Antibody Fv design against an HxlR-type helix-turn-helix protein

This site asks a binder to handle two kinds of chemistry at once: a lysine-bearing helix end with a short loop and nearby glutamates, and a helical patch of mostly nonpolar and small residues. Covering the nonpolar surface is useful only if the neighboring charges and backbone groups keep water or find partners. The target is an HTH hxlR-type domain-containing protein from Oscillospiraceae, and the binder is an antibody Fv.

Target sequence: MKSQNPRELSPVEVCFRLVGGKYKGAILWYLAKKGPLRFSELVKSLPQVNPKMLTQQLRAMELDGVVSRTVYPEVPLRVEYAITPFGASLFPVIQAAHQWGLNYVRGLPEEQAPHTPKSRPCYQEDWQP

Starting Fv: VH: DVQLQESGPSLVKPSQTLSLTCSVTGDSLSDDKWSWIRKFPGNRLEYMGYVSYSGRTSYNPSLKSRISITRDTSKNQYYLDLNSVTTEDTATYYCANSFFEYWGQGTLVTVSA VL: DIVLTQSPATLSVTPGNSVSLSCRASQSLYGIIHWYQQKSHESPRLLIKFATFRESGIPSRFSGSGSGTDFTLSINSVETEDFGMYFCQQLYSQPLTFGGGTKLEIK

Co-folded model of the target and the binder:
Amino acid sequence: MKSQNPRELSPVEVCFRLVGGKYKGAILWYLAKKGPLRFSELVKSLPQVNPKMLTQQLRAMELDGVVSRTVYPEVPLRVEYAITPFGASLFPVIQAAHQWGLNYVRGLPEEQAPHTPKSRPCYQEDWQP
Amino acid sequence: DVQLQESGPSLVKPSQTLSLTCSVTGDSLSDDKWSWIRKFPGNRLEYMGYVSYSGRTSYNPSLKSRISITRDTSKNQYYLDLNSVTTEDTATYYCANSFFEYWGQGTLVTVSA
Amino acid sequence: DIVLTQSPATLSVTPGNSVSLSCRASQSLYGIIHWYQQKSHESPRLLIKFATFRESGIPSRFSGSGSGTDFTLSINSVETEDFGMYFCQQLYSQPLTFGGGTKLEIK
Repeated sequence: MKSQNPRELSPVEVCFRLVGGKYKGAILWYLAKKGPLRFSELVKSLPQVNPKMLTQQLRAMELDGVVSRTVYPEVPLRVEYAITPFGASLFPVIQAAHQWGLNYVRGLPEEQAPHTPKSRPCYQEDWQP
Repeated sequence: DVQLQESGPSLVKPSQTLSLTCSVTGDSLSDDKWSWIRKFPGNRLEYMGYVSYSGRTSYNPSLKSRISITRDTSKNQYYLDLNSVTTEDTATYYCANSFFEYWGQGTLVTVSA
Repeated sequence: DIVLTQSPATLSVTPGNSVSLSCRASQSLYGIIHWYQQKSHESPRLLIKFATFRESGIPSRFSGSGSGTDFTLSINSVETEDFGMYFCQQLYSQPLTFGGGTKLEIK
């Protein structure tokens, strides 16, 4: 497996490498707005979280320089995560994604599942573009 | 829409504590970090500090022995206490959110004998 | 502390003309800088975040540019409502700091 030079990617792909993993956008949102946070506080903020996956995402974000991890040498150890200045520069992207997602969800019928084919316009028998 | 409004006394005597309240509507204090900023006569702006969701604070080192920022999430309010004020603390005081998208209207506090 | 030096201190312009306001930092900010407008008797209004991102509701005649230590706010075709104070703010390092401001006034 080889890493690619970011200058060889489209600008959108460069951005999505940093924010496109599971939980990464939400982690950036919560750390920017609520941080610093402990691991347990992030778990509480994320619906249906898989703790092992959350750990993997946080380590990847630390390696990418968007999140910092600080260990306070207390008994018991206190570990906190915070957004870095570099991570904060991604916030306009995350904010736009959050707003788009909020608008989309508010437009969904509450009792209607997304995979109910007959309820979607594109599954009607006589639908055409 | 998020709205912030400062309140408190407009006149404080030297050596006393300046105490201000920021009331937040349209958002929960639990959903952001909340800052105090002041503007001196002559248009100089100074960032004072913030309080976070977890109650963590960060203060401008120039103020750290005199400043306290606290919150009351049940009232959706956060507070500024500035101790031992002098006439040099005369300024308009603003509250704002973490990325400064929302500001209160400002409240002028004059420190005078 | 990171010092932000804004120039000019005062800029006189006839409405319809374009202007550029400068903010120079004492160290690299990596684009982590905001621009604000403050009119008389009003609170600051966020115009540009992170050097180049125009805030929602801000007219397209406002734009931000620059990198490293040198940043610029540009106003194309200044309107009478644009007169007032303009501040830059760095968010790269605590304590957060503001520039001294540029006053934009009618010529």

All structures and binding effects here come from computation, with nothing measured. Antibody residues are labeled heavy or light and numbered sequentially along each chain, not by an antibody numbering scheme. Each mutant is built on and compared with the baseline, the best design so far, which is initially the starting Fv.

1. The first mutant is heavy D32S+S54Y+F99D+E101P. Heavy D32 and E101 both form salt bridges with target K33, and heavy E101 also hydrogen-bonds to target Q95. Heavy F99 packs against target A32 and F91, while heavy S54 grazes target P36 and E41. The set is predicted to be strongly deleterious, and no reliable complex emerges. Losing both salt bridges while replacing a packed ring with a charge is a plausible cause.

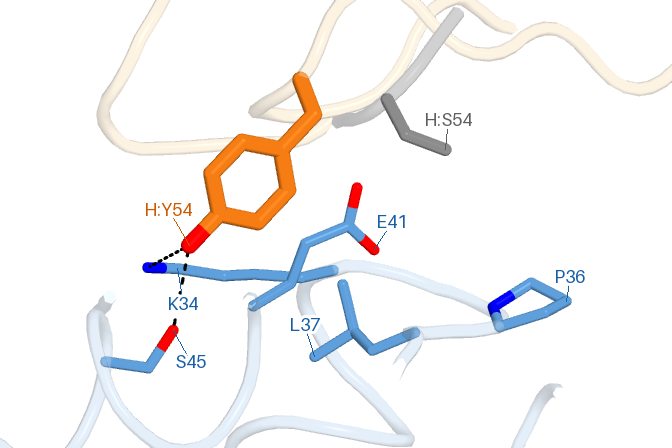
Heavy S54Y near target K34, P36, L37 and E41, with the old side chain gray, the new one orange and target residues blue. Only one of the repeated predictions is pictured each time, with dashes for its possible hydrogen bonds; the text goes by what most predictions agree on, which may be fewer bonds.

2. In heavy R56S with light Y92F, the outgoing arginine lies against target P36 and pairs with target E80, and the tyrosine rests on target P85. The pair is predicted to stabilize the complex and becomes the baseline. Heavy S56 keeps target P36 and hydrogen-bonds to E80, while light F92 adds target A88. The heavy chain gains hydrogen bonds to the backbone of target K34 and G35, though light K49 loses its bond to target Q95. Shedding a long side chain and a hydroxyl may let the Fv seat better.

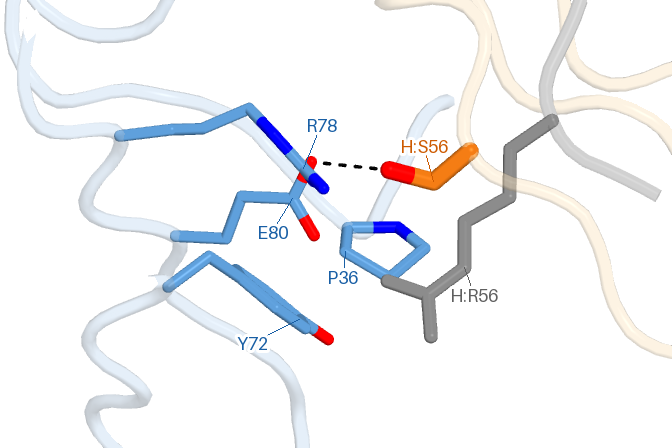
Heavy R56S beside target P36, R78 and E80.

3. Heavy D31Q+S52L+Y53G alters an aspartate that brushes target K34, a serine bonded to the backbone of target P36, and a tyrosine that covers target K34, L37 and E41 and bonds backbone to backbone with K34. This mutant is predicted to be deleterious. Heavy Q31 stays peripheral, heavy L52 meets target G35, and heavy G53 holds no lasting contact. Heavy S54 and S56 also lose hydrogen bonds, suggesting that CDR-H2 has loosened its grip on the target loop.

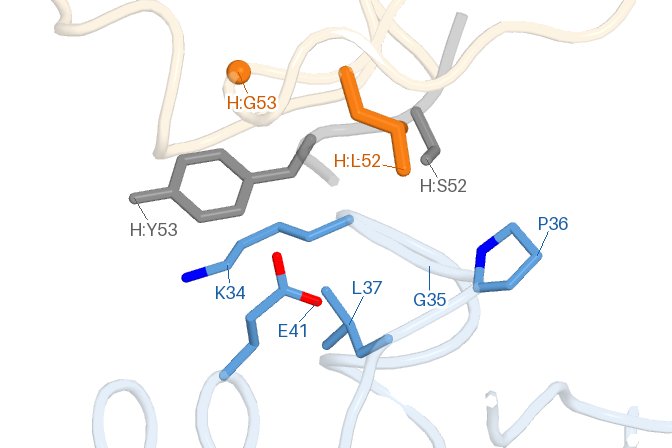
Heavy S52L+Y53G along target K34, G35, P36 and L37.

4. Heavy Y53R with light F92I replaces the ring over target K34, L37 and E41 and the ring on target P85 and A88. Together they are predicted to destabilize the complex greatly. Heavy R53 keeps the backbone bond but brings a positive charge close to target K34, and light I92 reaches only target P85. Repulsion and reduced packing may both contribute.

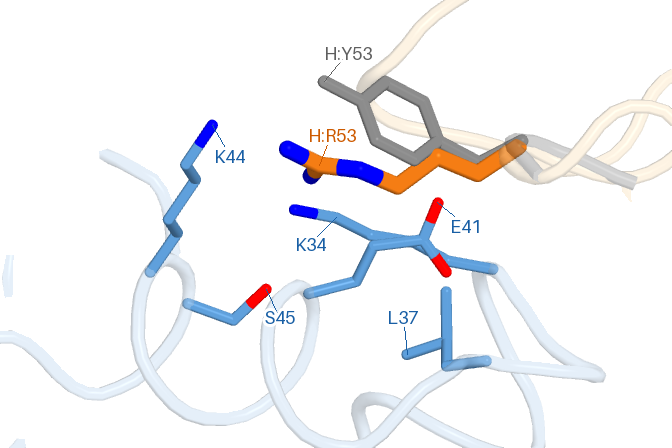
Heavy Y53R among target K34, L37, E41 and K44.

5. Light G31L+I32P changes a glycine that only skims target P92 and an isoleucine packed against target A88 and P92. The effect is predicted to be deleterious. Light L31 now touches both target residues and light P32 retains P92, but heavy K33 loses its packing on target K34, and heavy Y50 on target P36. A bulkier, stiffer CDR-L1 may nudge the heavy chain out of place.

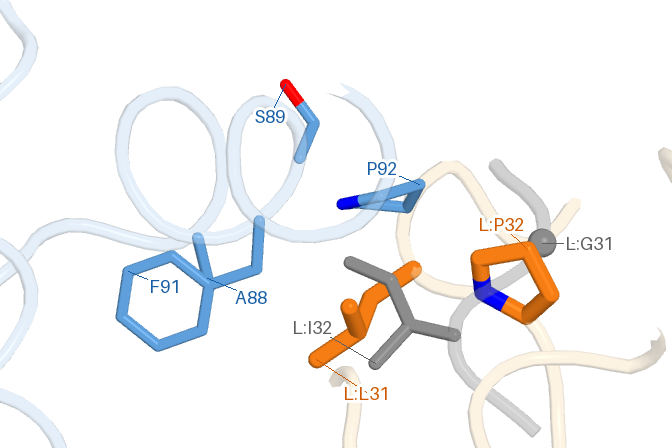
Light G31L+I32P facing target A88, S89, F91 and P92.

6. Next comes heavy S56P with light F50K. The serine touches target P36 and bonds to E80, and the phenylalanine lies against target F91 and Q95. This combination is predicted to be severely deleterious, leaving the binding mode unresolved. Proline cannot donate the serine's hydrogen bond, and lysine probably suits an aromatic neighbor less well than the ring does.

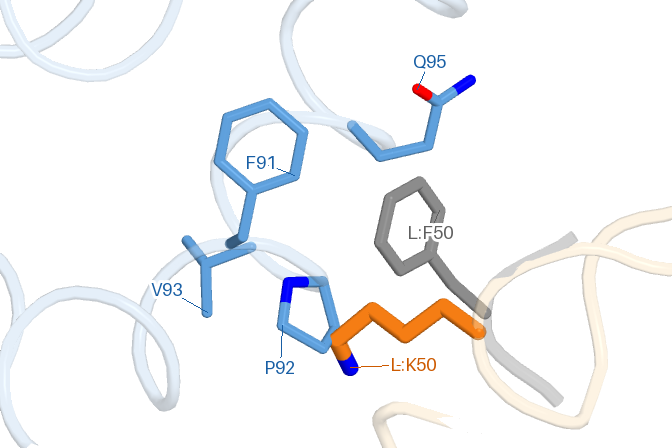
Light F50K, overlaid on the baseline pose, near target F91, P92 and Q95.

7. Heavy D31E is combined with light K49Q+F92Y. Heavy D31 and framework residue light K49 only graze target K34 and Q95, respectively, while light F92 covers target P85 and A88. The mutant is predicted to destabilize the complex substantially. The Fv shifts, light Y92 keeps only target P85, and the heavy chain loses contacts with target K34, G35 and P36. Heavy E31 and light Q49 remain marginal. The restored hydroxyl may be unwelcome, though it is not tested alone.

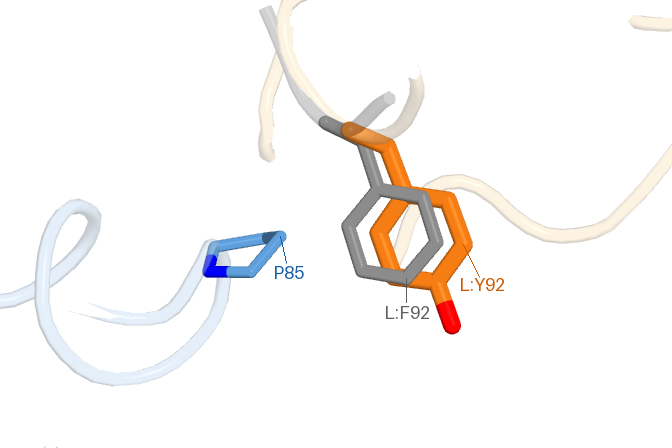
Light F92Y at target P85, with the baseline binder overlaid on the mutant's pose.

8. Heavy F99L with light F92I exchanges two rings for branched aliphatic side chains. Heavy F99 sits among target W29, A32, K33 and F91, and light F92 on target P85 and A88. A strongly deleterious effect is predicted, with no dependable placement of the Fv. Both replacements are hydrophobic, so ring size or flatness probably matters at one or both positions.

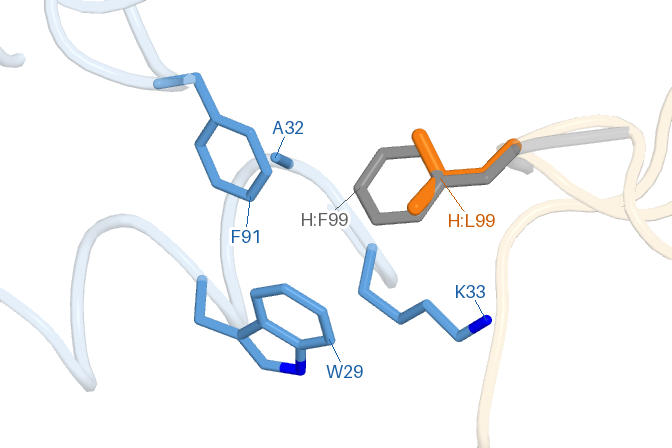
Heavy F99L, overlaid on the baseline pose, among target W29, A32, K33 and F91.

9. Heavy S54G+F99P+E101W replaces a serine bonded to the backbone of target P36, the same CDR-H3 ring, and the glutamate paired with target K33. These substitutions are predicted to destabilize the complex severely, and its geometry is uncertain. As in mutant 1, the ring and a salt bridge disappear together, so their likely costs cannot be separated.

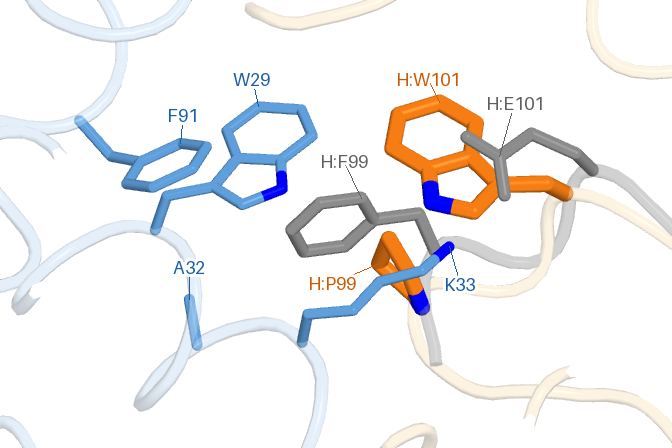
Heavy F99P+E101W, overlaid on the baseline pose, near target W29, A32, K33 and F91.

10. This mutant joins heavy D31N+K33L+Y53A to light I32V. Heavy D31 brushes target K34. Heavy K33 packs on that lysine and bonds to the backbone of target A32, K33 and G35. Heavy Y53 covers target K34, L37 and E41, and light I32 touches target A88 and P92. The set is predicted to be beneficial and is carried forward. Heavy L33 and A53 keep their backbone-to-backbone bonds and both pack on target K34, heavy N31 stays peripheral, and light V32 retains target P92. Light F50 gains target P92 and light F92 gains S89, while heavy F99 loses target F91. Removing a positive charge beside two target lysines may help, and alanine may hold the backbone bond better than the flexible glycine of mutant 3.

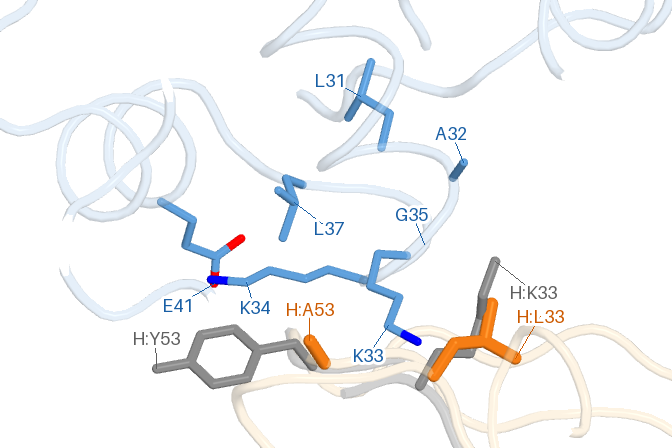
Heavy K33L+Y53A around target A32, K33, K34 and G35.

11. Heavy S52T+S56R+S98K is paired with light Y30H. The three serines, in order, pack on target G35, bond to target E80, and lie against target K33 while bonding to its backbone. The tyrosine touches target S89. The mutant is predicted to be highly deleterious and yields no trustworthy arrangement. A lysine at heavy 98 could repel target K33, and the larger CDR-H2 residues could crowd the target loop.

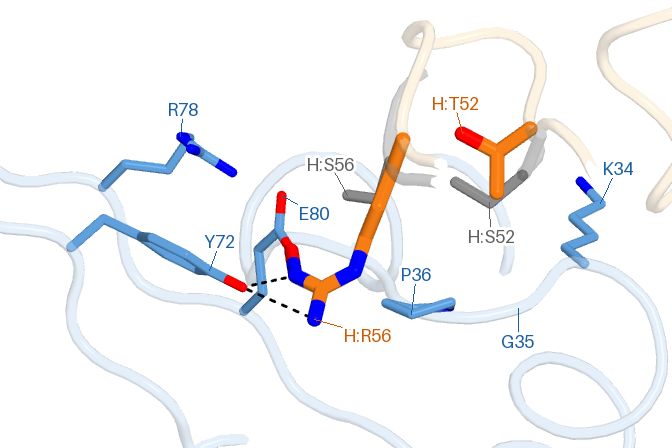
Heavy S52T+S56R near target G35, P36, R78 and E80.

12. Heavy S52Y+S56F puts rings in place of the serines that contact target G35 and E80. The pair is predicted to destabilize the complex sharply, with no settled pose. CDR-H2 probably lies too close to the target to accommodate this bulk.

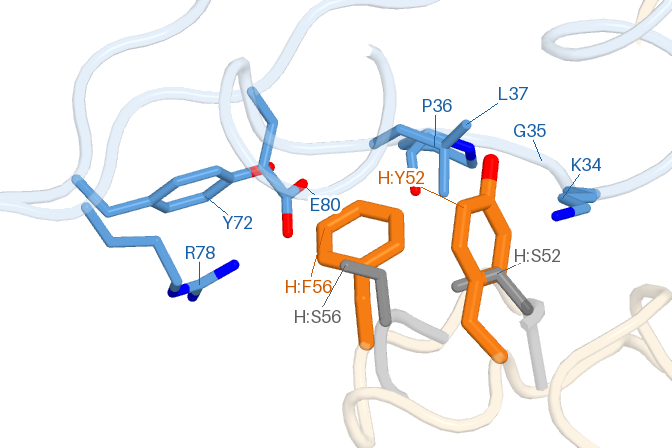
Heavy S52Y+S56F, overlaid on the baseline pose, beside target G35, P36 and E80.

13. In heavy S98D with light F53M, the serine packs on target K33 and bonds to its backbone, and the phenylalanine covers target Q95 and A96. The result is predicted to be strongly deleterious, and the Fv cannot be placed reliably. Although aspartate complements lysine in charge, it normally cannot donate a hydrogen bond and may be costly to bury here.

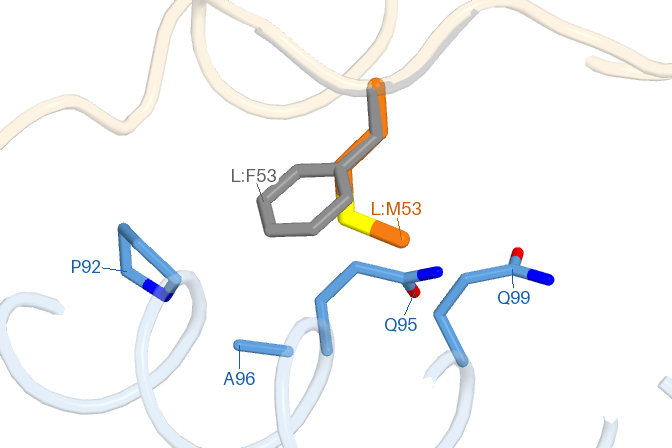
Light F53M, overlaid on the baseline pose, near target P92, Q95 and A96.

14. Heavy D32W with light G31A replaces an aspartate that packs and forms a salt bridge with target K33, and a glycine that skims target P92. The pair is predicted to stabilize the complex, making it the new baseline. Heavy W32 spreads over target Y30, K33 and K34, and light A31 packs against target P92. The backbone of heavy N31 now bonds to target K34, and heavy F99 regains target F91. An indole can lie along the hydrocarbon stems of lysines, which may repay the lost salt bridge while heavy E101 supplies a countercharge.

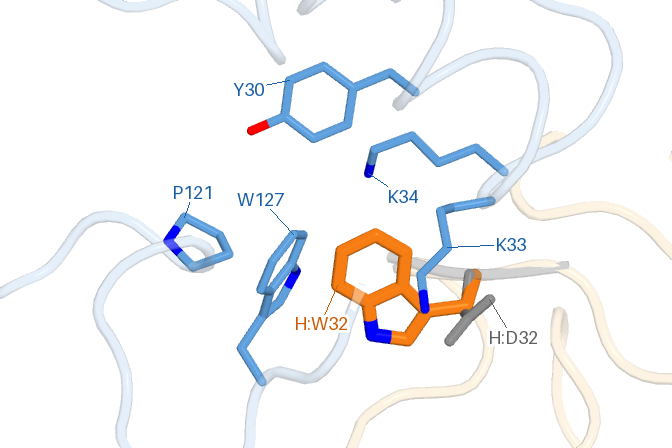
Heavy D32W against target Y30, K33 and K34.

15. Heavy L29I accompanies light F53M+S93N. The leucine has no lasting target contact, the phenylalanine covers target P92, Q95 and A96, and the serine touches target P85. This mutant is predicted to be beneficial and takes over as the baseline. Heavy I29 stays off the target, light M53 keeps target P92 and Q95, and light N93 keeps P85. Heavy W32 gains target Q128, while heavy F99 loses target W29 and light A31 loses target P92. These contacts do not explain the gain. Since light M53 is tolerated here, heavy S98D is the likelier culprit in mutant 13.

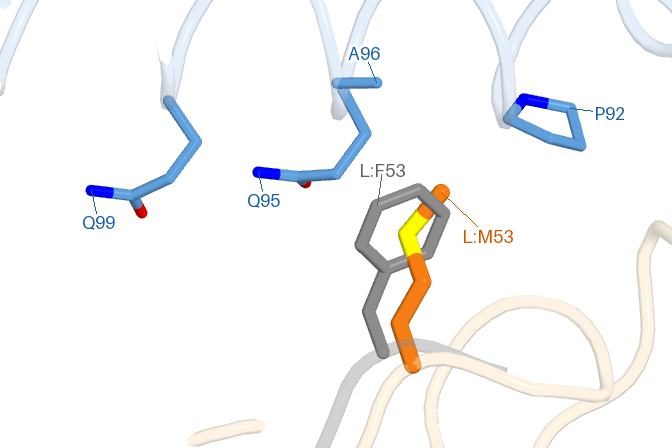
Light F53M beside target P92, Q95 and A96.

16. Heavy W32K with light Y30H+F92S changes three aromatics, which respectively contact target K33, K34 and Q128, target S89, and target P85 and S89. The set is predicted to be severely deleterious, with no credible pose. It probably sacrifices packing on both chains while setting a positive charge against the target's lysines.

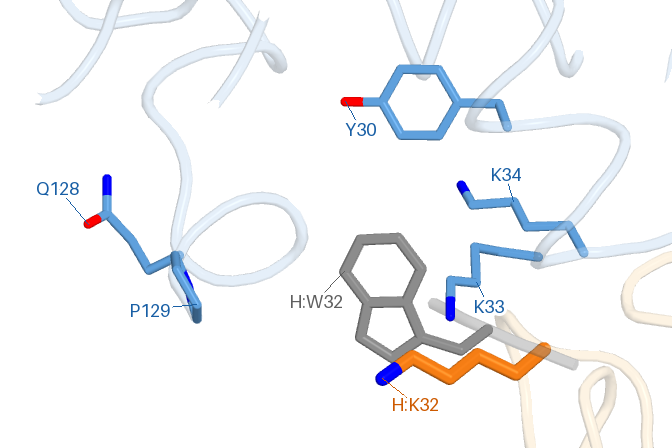
Heavy W32K near target Y30, K33, K34 and Q128.

The best design overall is mutant 15, carrying heavy L29I+D31N+D32W+K33L+Y53A+R56S and light G31A+I32V+F53M+Y92F+S93N. It is predicted to form a much more stable complex than the starting Fv, with a confidently modeled interface.

Final Fv: VH: DVQLQESGPSLVKPSQTLSLTCSVTGDSISNWLWSWIRKFPGNRLEYMGYVSASGSTSYNPSLKSRISITRDTSKNQYYLDLNSVTTEDTATYYCANSFFEYWGQGTLVTVSA VL: DIVLTQSPATLSVTPGNSVSLSCRASQSLYAVIHWYQQKSHESPRLLIKFATMRESGIPSRFSGSGSGTDFTLSINSVETEDFGMYFCQQLFNQPLTFGGGTKLEIK

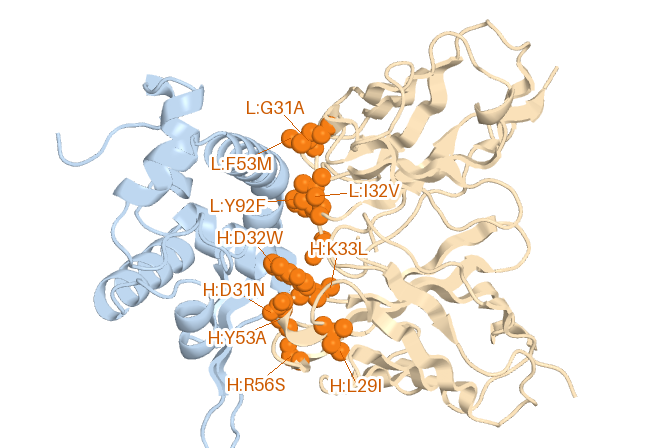
The final complex, with the target pale blue, the binder pale orange and side chains that differ from the start as orange spheres.

Because substitutions came in groups, preferences at single positions remain inferences. Around target K33 and K34, the predictions favor nonpolar cover from heavy W32 and L33, backbone hydrogen bonds from heavy N31, L33, A53 and S98, and a salt bridge from heavy E101. Heavy F99 supplies a ring against target A32, K33 and F91. Along target G35 and P36, they favor small residues at heavy 52, 53, 54 and 56, with heavy Y50 resting on the proline.

On the target helix from P85 to Q95, the predictions favor aromatics at light 30, 50 and 92, with phenylalanine at the last two, and compact nonpolar residues at light 31 and 32. Methionine is acceptable at light 53. They disfavor added positive charge near the target lysines, bulk at heavy 52 or 56, charge at heavy 98, proline in the contacting loops, and loss of the rings at heavy 99 or light 92.